# Side-chain swaps in a nanobody against naphthalene 1,2-dioxygenase

The target was a component of naphthalene 1,2-dioxygenase, an enzyme system from Pseudomonadota that begins the breakdown of naphthalene. The site spanned strands, loops and short helical stretches, mixing charged side chains with small hydrophobic patches.

Target sequence: MSGDWIDVAAQTDLPDNDVVAVRAGNGEIALYAVDGTVYATDNVCTHGNARLCDGFLEGAEIECPLHQGRFDVRTGQALCAPLTDDLRTYPVKIADGRVFVQVG

Starting nanobody: QVQLVESGGALVQPGGSLRLSCAASGFTFSTYSMRWYRQAPGKEREWVAGIVVGYDTTSYEDSVKGRFTISRDDARNTVYLQMNSLKPEDTAVYYCAAKRMPLSPGEVTYFYWGQGTQVTVSS

Computed backbone of the complex, before any changes:
Amino acid sequence: MSGDWIDVAAQTDLPDNDVVAVRAGNGEIALYAVDGTVYATDNVCTHGNARLCDGFLEGAEIECPLHQGRFDVRTGQALCAPLTDDLRTYPVKIADGRVFVQVG
Amino acid sequence: QVQLVESGGALVQPGGSLRLSCAASGFTFSTYSMRWYRQAPGKEREWVAGIVVGYDTTSYEDSVKGRFTISRDDARNTVYLQMNSLKPEDTAVYYCAAKRMPLSPGEVTYFYWGQGTQVTVSS
């Protein structure tokens, strides 16, 4: 069903200013903690078969581990290569210390 | 039981060099992404350098690029950080970390952290 909210993690499991991967539905989603706010994108980089959770988060920018392209995790915008497609982002909500992501 | 132990921190003059070591036990070292972080007094912990096994890549925070080199010795289950041209702003406790991907739905990436080793750069 469209719009399903999926419980993917405890908020306390998210490292400050870093990225983790979770599974949600049939996909793999990257979660980012940036200044107390949690963002979510696809975990697979748009320009290669690289997982963003293996990359390096600096501020709100995630660096892909394969080609070192960067994306803004808040918007999904590709920042370094005009030929790289933007990442898909997902709505996030926090309830009762749990992180939910809306897929579909 | 996973354990990471950092060593090699010392007091050094500006322009000097140090080599930090991070000895790992209790896991297959070669299957983890290994990272160095640092935390100066009154500041948030910041990423410094990383080596990602699956992509055979190293990456560095901009302020250390060209001065620091991360490397690994799988036979010794150890990661190194070679720090050259040290500056007072490099003063911090340096932490080694191992990052593992989740294996099952509902799991999150696991981090294992060392206890840290102090690096002080002062004239």
């Amino acid at each position: 069903m469209s719009g399903d909210w999926i419980d993917v993690a405890a908020q306390t499991d998210l490292p400050d200013n870093d990225v983790v991967a979770v599974r949600a539905g049939n996909g793999e989603i990257a979660l980012y903690a940036v200044d107390g706010t949690v963002y979510a994108t696809d975990n697979v980089c748009t320009h290669g078969n690289a997982r963003l959770c293996d990359g390096f988060l600096e501020g709100a920018e995630i660096e892909c581990p394969l080609h070192q392209g960067r994306f803004d995790v808040r918007t999904g915008q590709a920042l370094c290569a005009p030929l790289t497609d933007d990442l898909r982002t997902y709505p996030v909500k926090i309830a009762d210390g749990r992180v939910f992501v809306q897929v579909g | 039981q996973v354990q990471l132990v950092e060593s090699g921190g010392a007091l050094v003059q500006p322009g000097g060099s140090l080599r930090l070591s991070c000895a790992a036990s209790g896991f297959t070292f070669s299957t983890y992404s290994m990272r160095w972080y640092r935390q100066a007094p009154g500041k948030e912990r910041e990423w410094v350098a990383g080596i990602v096994v699956g992509y055979d890549t190293t990456s560095y925070e901009d302020s250390v690029k060209g001065r620091f080199t991360i490397s690994r010795d799988d036979a010794r289950n150890t990661v190194y950080l070679q720090m050259n041209s040290l500056k007072p702003e490099d003063t911090a406790v340096y932490y080694c970390a191992a990052k593992r991907m989740p294996l099952s739905p509902g799991e999150v990436t696991y981090f294992y952290w060392g206890q840290g080793t102090q690096v002080t750069v002062s004239s």

All structures and effects on binding here came from computation, not experiment. Numbering is sequential along each chain, rather than by an antibody scheme.

In the starting model, the binder's Arg35, Trp47, Val52 and Ser59 gathered around target Phe56, while its Arg35 and Lys99 formed salt bridges with target Asp18. CDR3 ran along the target strand from Val19 to Arg23. Each trial was made from, and compared with, the best design so far, called the baseline.

## Trial 1: P102W

Putting P102W into CDR3 left predicted binding about the same. The proline had rested on target Ala21, and tryptophan also reached Val22, Arg23, Glu28, Arg51 and Cys53. However, the pose shifted, and the binder's Arg35 and Lys99 lost hydrogen bonds to the target backbone. Gains and losses may have cancelled, and the swap was not kept.

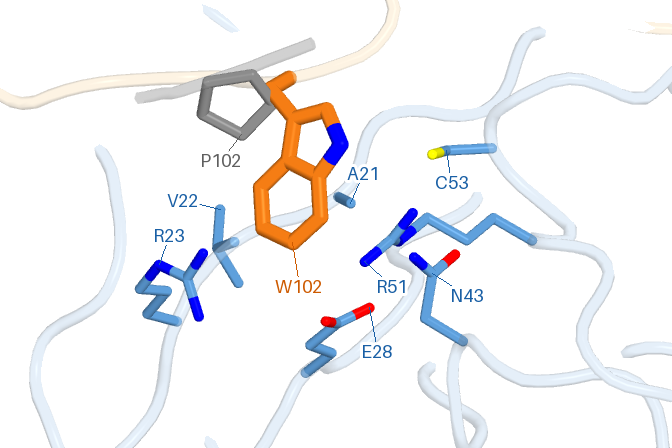
P102W is shown with the old side chain in gray, the new one in orange and target residues, including Ala21, Arg23, Glu28 and Arg51, in blue. Only one of the repeated predictions is pictured each time, with dashes for its possible hydrogen bonds; the text counts only contacts that most of the models share.

## Trial 2: L103N

The CDR3 swap L103N made neither a better nor a poorer predicted binder. Both leucine and asparagine only grazed target Arg23, so polarity probably mattered little here. Leucine stayed.

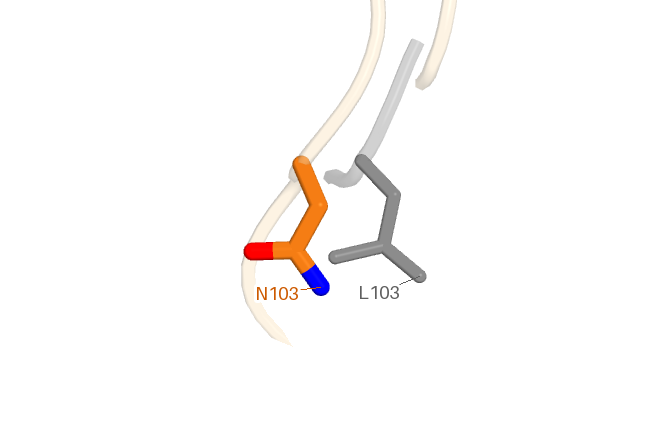
L103N is shown with no target residue near enough to draw.

## Trial 3: R35H+M101D

R35H+M101D gave a poorer predicted binder and was dropped. In CDR1, Arg35 had paired with target Asp18, hydrogen-bonded to the backbone of Asp54 and Gly55, and leaned on Phe56. In CDR3, Met101 had touched target Arg51 and Cys53.

The variant could not be placed reliably. Histidine lacks arginine's reach and steady charge, and aspartate brings negative charge near target Asp54, so either swap could have been responsible.

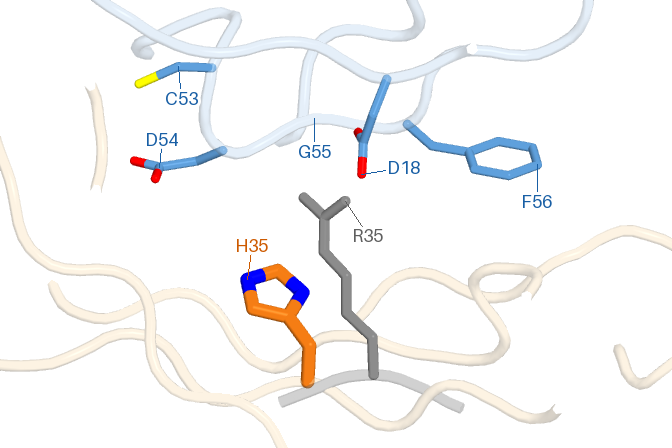
R35H is shown among target Asp18, Asp54, Gly55 and Phe56.

## Trial 4: G50E

With G50E in CDR2, the nanobody was a poorer predicted binder. Gly50 had lightly touched target Phe56, and the variant had no dependable binding geometry. A charged side chain may have fitted badly among the binder residues already surrounding that ring, and glycine was retained.

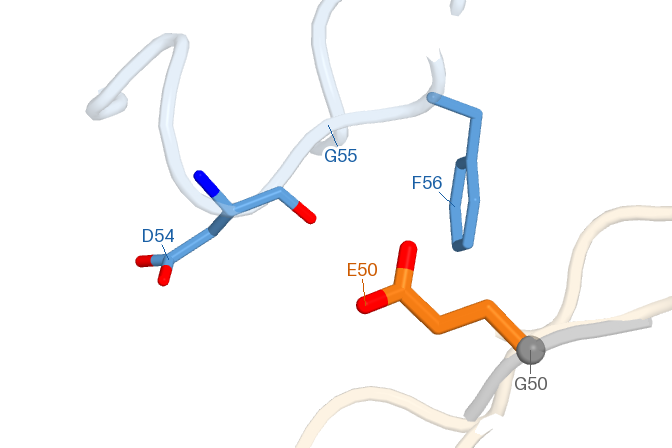
G50E is laid onto the earlier design's pose beside target Asp54, Gly55 and Phe56.

## Trial 5: P102S

P102S produced a comparable predicted binder and was not adopted. This CDR3 position traded its contact with target Ala21 for backbone hydrogen bonds to Arg51 and Asp54. Serine offers a backbone NH that proline lacks, but any benefit may have been offset as binder Arg35 let go of target Asp54 and binder Thr109 left target Val20.

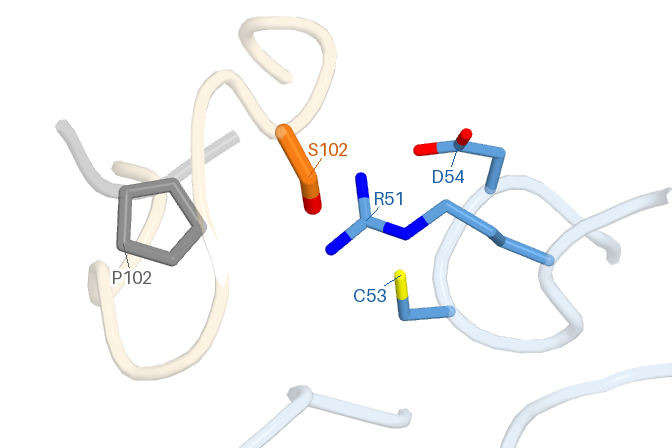
P102S is shown near target Arg51, Cys53 and Asp54, with the old binder laid onto the new pose.

## Trial 6: M101L+P102A+V108I

Predicted binding was essentially unchanged by M101L+P102A+V108I, all in CDR3. Leu101 lost methionine's contacts with target Arg51 and Cys53, Ala102 only brushed target Arg51, and position 108 moved from target Asp13 to Val22. That is a more natural partner for an aliphatic side chain, but the set brought no net gain and was left behind.

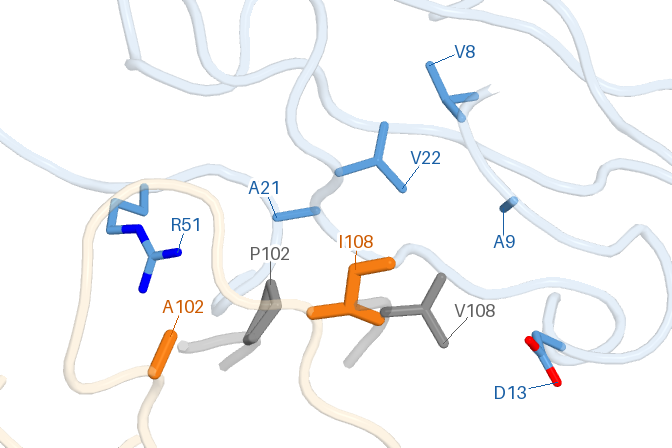
V108I and P102A are shown with target residues including Asp13, Ala21, Val22 and Arg51.

## Trial 7: G50W

The G50W variant was a poorer predicted binder and was discarded. Where CDR2 had only glycine next to target Phe56, it now had a large indole, and its placement became uncertain. Aromatic rings can stack well, but there was probably no room here.

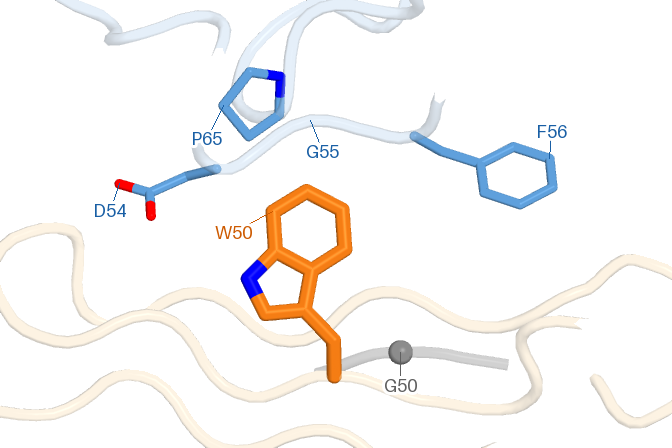
G50W is shown near target Asp54, Gly55, Phe56 and Pro65.

## Trial 8: G50L

G50L made a poorer predicted binder, so the starting design remained the baseline. Again, no trustworthy complex emerged. With charged, aromatic and aliphatic replacements all faring worse, the likely constraint was space beside target Phe56, or a CDR2 backbone shape that favored glycine.

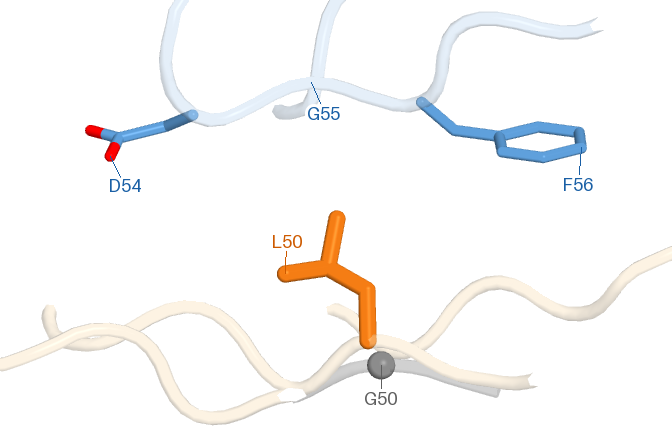
G50L is shown beside target Asp54, Gly55 and Phe56.

## Trial 9: P105V

P105V in CDR3 made a better predicted binder and became the baseline. Proline had touched only target Arg23, whereas valine lay against Ala21, Val22, Arg23 and Glu28. Its branched side chain and freer backbone may have let the loop settle along the strand.

Elsewhere, the backbone of binder Pro102 gained a hydrogen bond to target Arg51, while the binder's Arg35 and Tyr37 lost theirs to target Asp54 and Asp18, respectively.

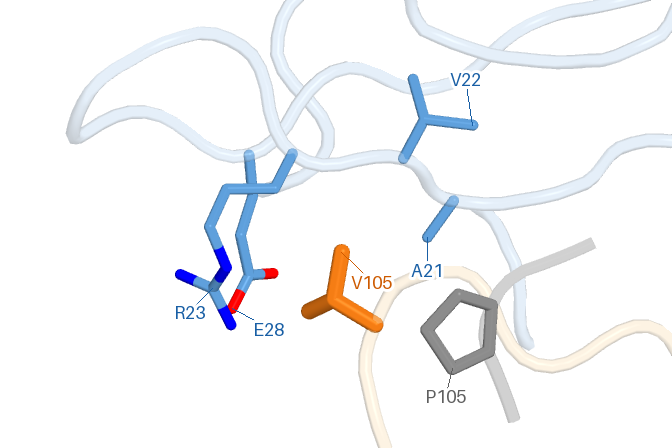
P105V is shown with target Ala21, Val22, Arg23 and Glu28, the old binder laid onto the new pose.

## Trial 10: G106S+F111Y

Combining G106S+F111Y in CDR3 yielded a poorer predicted binder, and neither swap was kept. Gly106 had shared a main-chain hydrogen bond with target Ala21, but serine merely skimmed Arg23. Tyr111 preserved phenylalanine's contact with target Asp18 and added a hydrogen bond to it. The lost backbone pairing may have outweighed that addition, though the swaps were not tested separately.

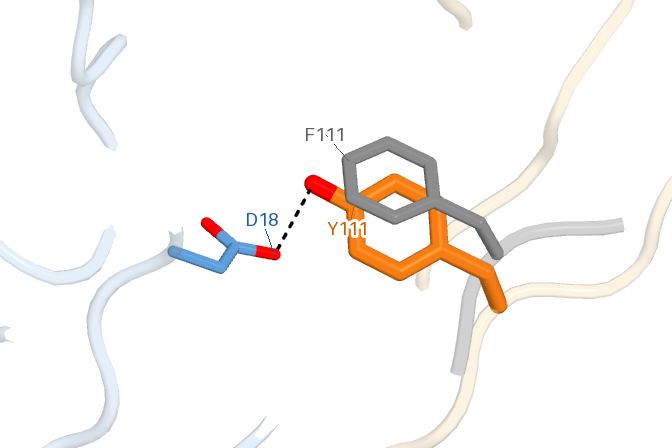
F111Y is shown next to target Asp18.

## Trial 11: V105A

After V105A, the nanobody was a far poorer predicted binder. Valine had held CDR3 against target Ala21, Val22, Arg23 and Glu28, and the alanine variant could not be positioned with confidence. A lone methyl group was probably too small to support the loop there, and valine stayed.

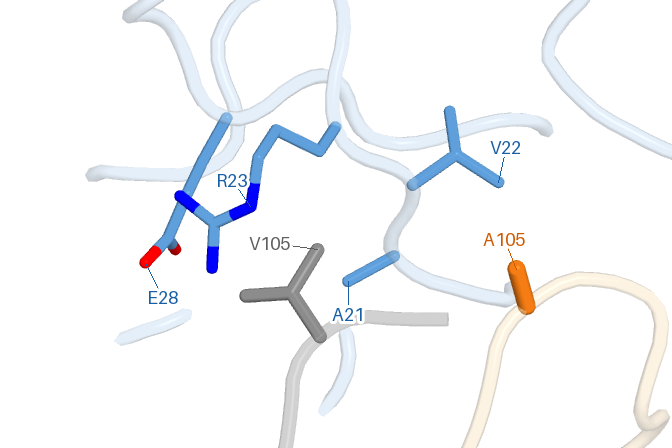
V105A is laid onto the earlier design's pose by target Ala21, Val22, Arg23 and Glu28.

## Trial 12: M101L

M101L alone gave an equivalent predicted binder, leaving the baseline as it was. By now this CDR3 methionine rested against target Asp54, and leucine did likewise. The similarly sized nonpolar side chains seemed interchangeable.

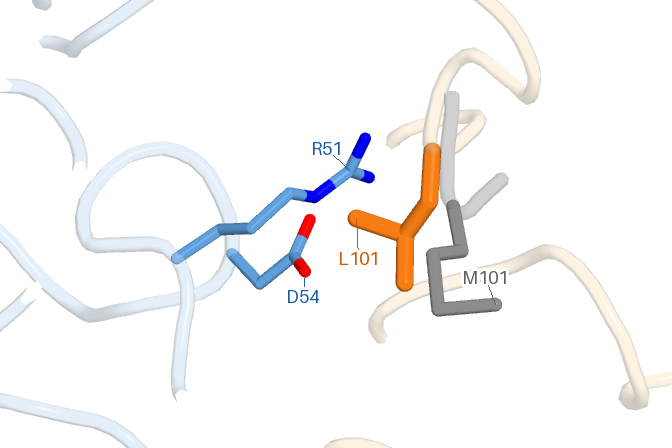
M101L is shown with target Arg51 and Asp54.

## Trial 13: M101L+P102Y+S104F

A better predicted binder came from M101L+P102Y+S104F, and all three CDR3 swaps were carried forward. Leu101 stayed on target Asp54. Where Pro102 had offered only a backbone hydrogen bond to target Arg51, tyrosine lay against and hydrogen-bonded to Glu28 and Arg51, and its backbone bonded to Asp54. Ser104 had lacked a steady partner, but phenylalanine covered target Ala21, Val22, Arg23 and Glu28.

The binder's Thr58, Tyr60 and Asp62 also gained backbone hydrogen bonds to the target. Rings can lie along the hydrocarbon stems of charged residues, which may explain their fit here. Since M101L alone had been neutral, the aromatics were the likelier contributors, in unknown shares.

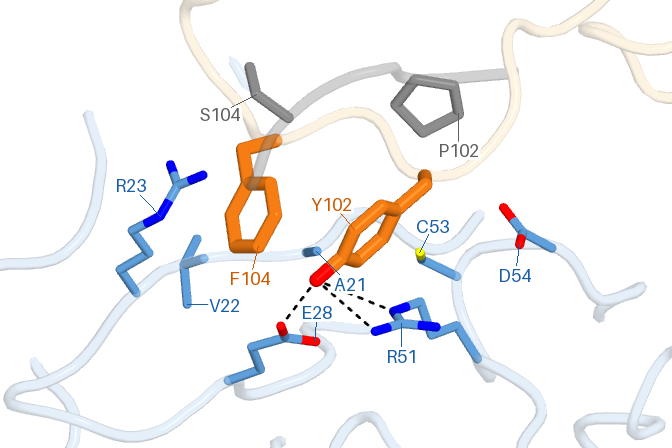
P102Y and S104F are shown with target residues including Ala21, Arg23, Glu28, Arg51 and Asp54.

## Trial 14: K99Y

K99Y, near the base of CDR3, made a far poorer predicted binder and was rejected. Lysine had formed a salt bridge with target Asp18 and hydrogen bonds to the backbone of Val19 and Cys53. The variant found no reliable arrangement, plausibly because a stiff, neutral ring could not replace a flexible cation among those oxygens.

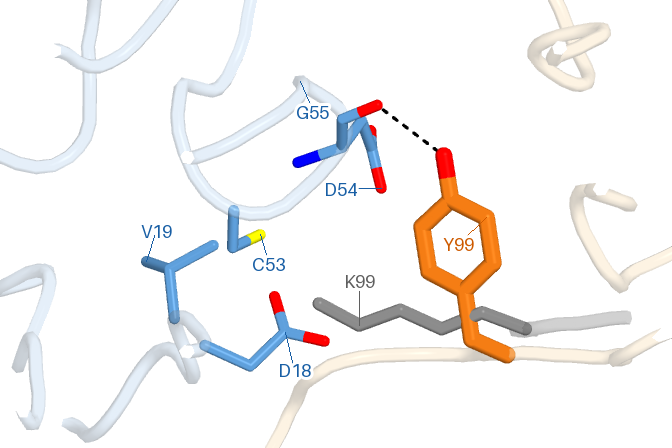
K99Y is shown among target residues including Asp18, Val19 and Cys53.

## Trial 15: V108G

With V108G in CDR3, the design was a better predicted binder and became the baseline. Neither residue had a steady target contact, and elsewhere binder Tyr55 lost a hydrogen bond to target Asp54 while binder Val105 left target Ala9. The contacts did not explain the gain, although glycine might have eased strain in the loop.

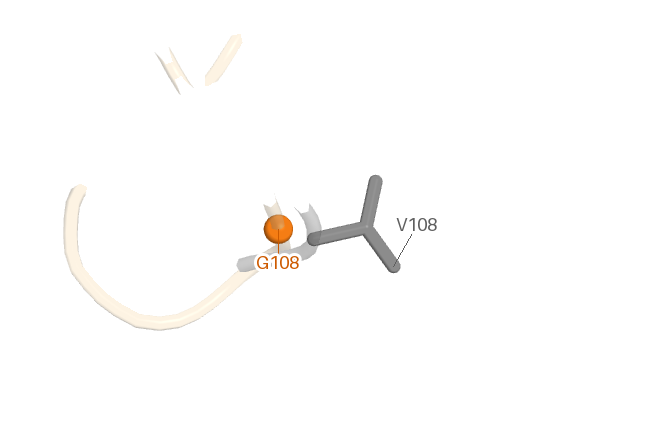
V108G is shown with no target residue within drawing distance.

## Trial 16: F104S

The reversal F104S left a far poorer predicted binder, so phenylalanine stayed in CDR3. Serine kept none of the ring's contacts with target Ala21, Val22, Arg23 and Glu28. Binder Tyr102 also lost its backbone bond to target Asp54, and binder Asp62 its salt bridge with target Arg70. This trial isolated Phe104 and suggested that it helped seat the wider interface.

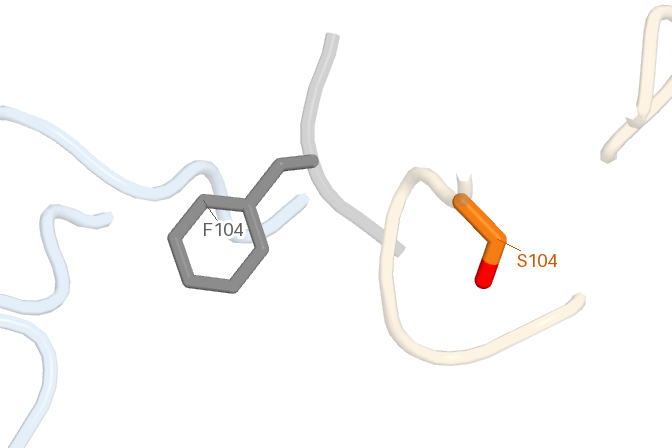
F104S is shown with the old binder laid onto the new pose and no target residue close enough to draw.

## Trial 17: K99R+Y110L

The CDR3 pair K99R+Y110L gave a better predicted binder and was kept. Arg99 retained the hydrogen bonds to the backbone of target Val19 and Cys53 but lost the Asp18 salt bridge. Tyr110 had touched target Val20 and bonded to the Ala21 backbone, whereas leucine only brushed Pro15 and Val20.

Binder Phe111 also left target Asp18, so the contacts did not account for the improvement. Arginine's broad guanidinium group may suit backbone carbonyls, but neither swap was isolated.

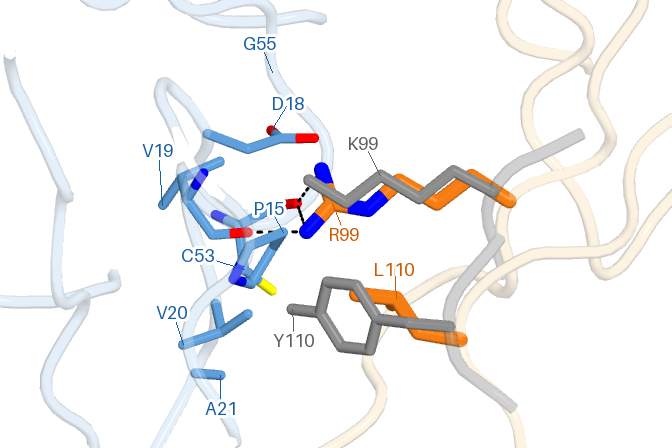
K99R and Y110L are shown with target residues including Pro15, Asp18, Val19, Val20 and Cys53.

## The resulting design

The best design carried K99R+M101L+P102Y+S104F+P105V+V108G+Y110L, all in CDR3. It was a far better predicted binder than the start, with a confidently modelled interface.

Final sequence: QVQLVESGGALVQPGGSLRLSCAASGFTFSTYSMRWYRQAPGKEREWVAGIVVGYDTTSYEDSVKGRFTISRDDARNTVYLQMNSLKPEDTAVYYCAARRLYLFVGEGTLFYWGQGTQVTVSS

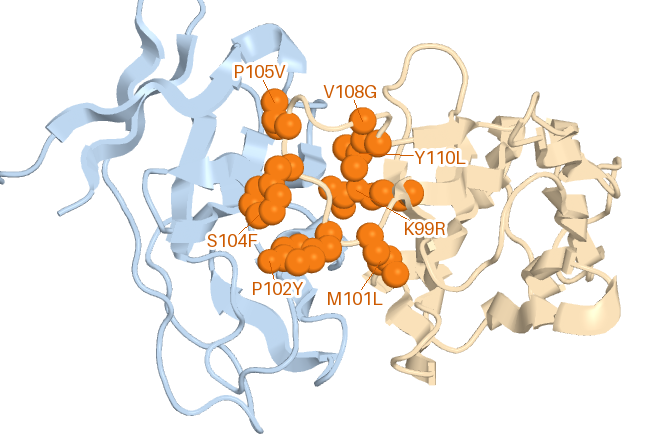
The whole final complex is shown with the target in pale blue, the binder in pale orange and side chains that differ from the start as orange spheres.

## What this target wants from a binder

The predictions favored a CDR3 that covered the target's Val20 to Arg23 strand and nearby Glu28. On the binder, that meant an aromatic ring at 104 and valine at 105, whose backbone paired with target Ala21. Position 99 favored a long, positive hydrogen-bond donor facing the backbone of target Val19 and Cys53, while the Asp18 salt bridge proved dispensable. Binder Tyr102 suited target Glu28 and Arg51, though its own contribution was never isolated, and glycine was preferred to valine at 108.

The rest of the modelled interface centered on target Phe56, surrounded by the binder's Arg35, Trp47, Val52 and Ser59, with Gly50 apparently leaving room.

The predictions argued against adding a side chain at binder position 50, shrinking 104 or 105, or putting tyrosine at 99. Paired swaps also suggested caution in changing the binder's Arg35 or Gly106. Extra contacts alone were an unreliable guide: P102W added them without a predicted benefit, while V108G helped without adding any.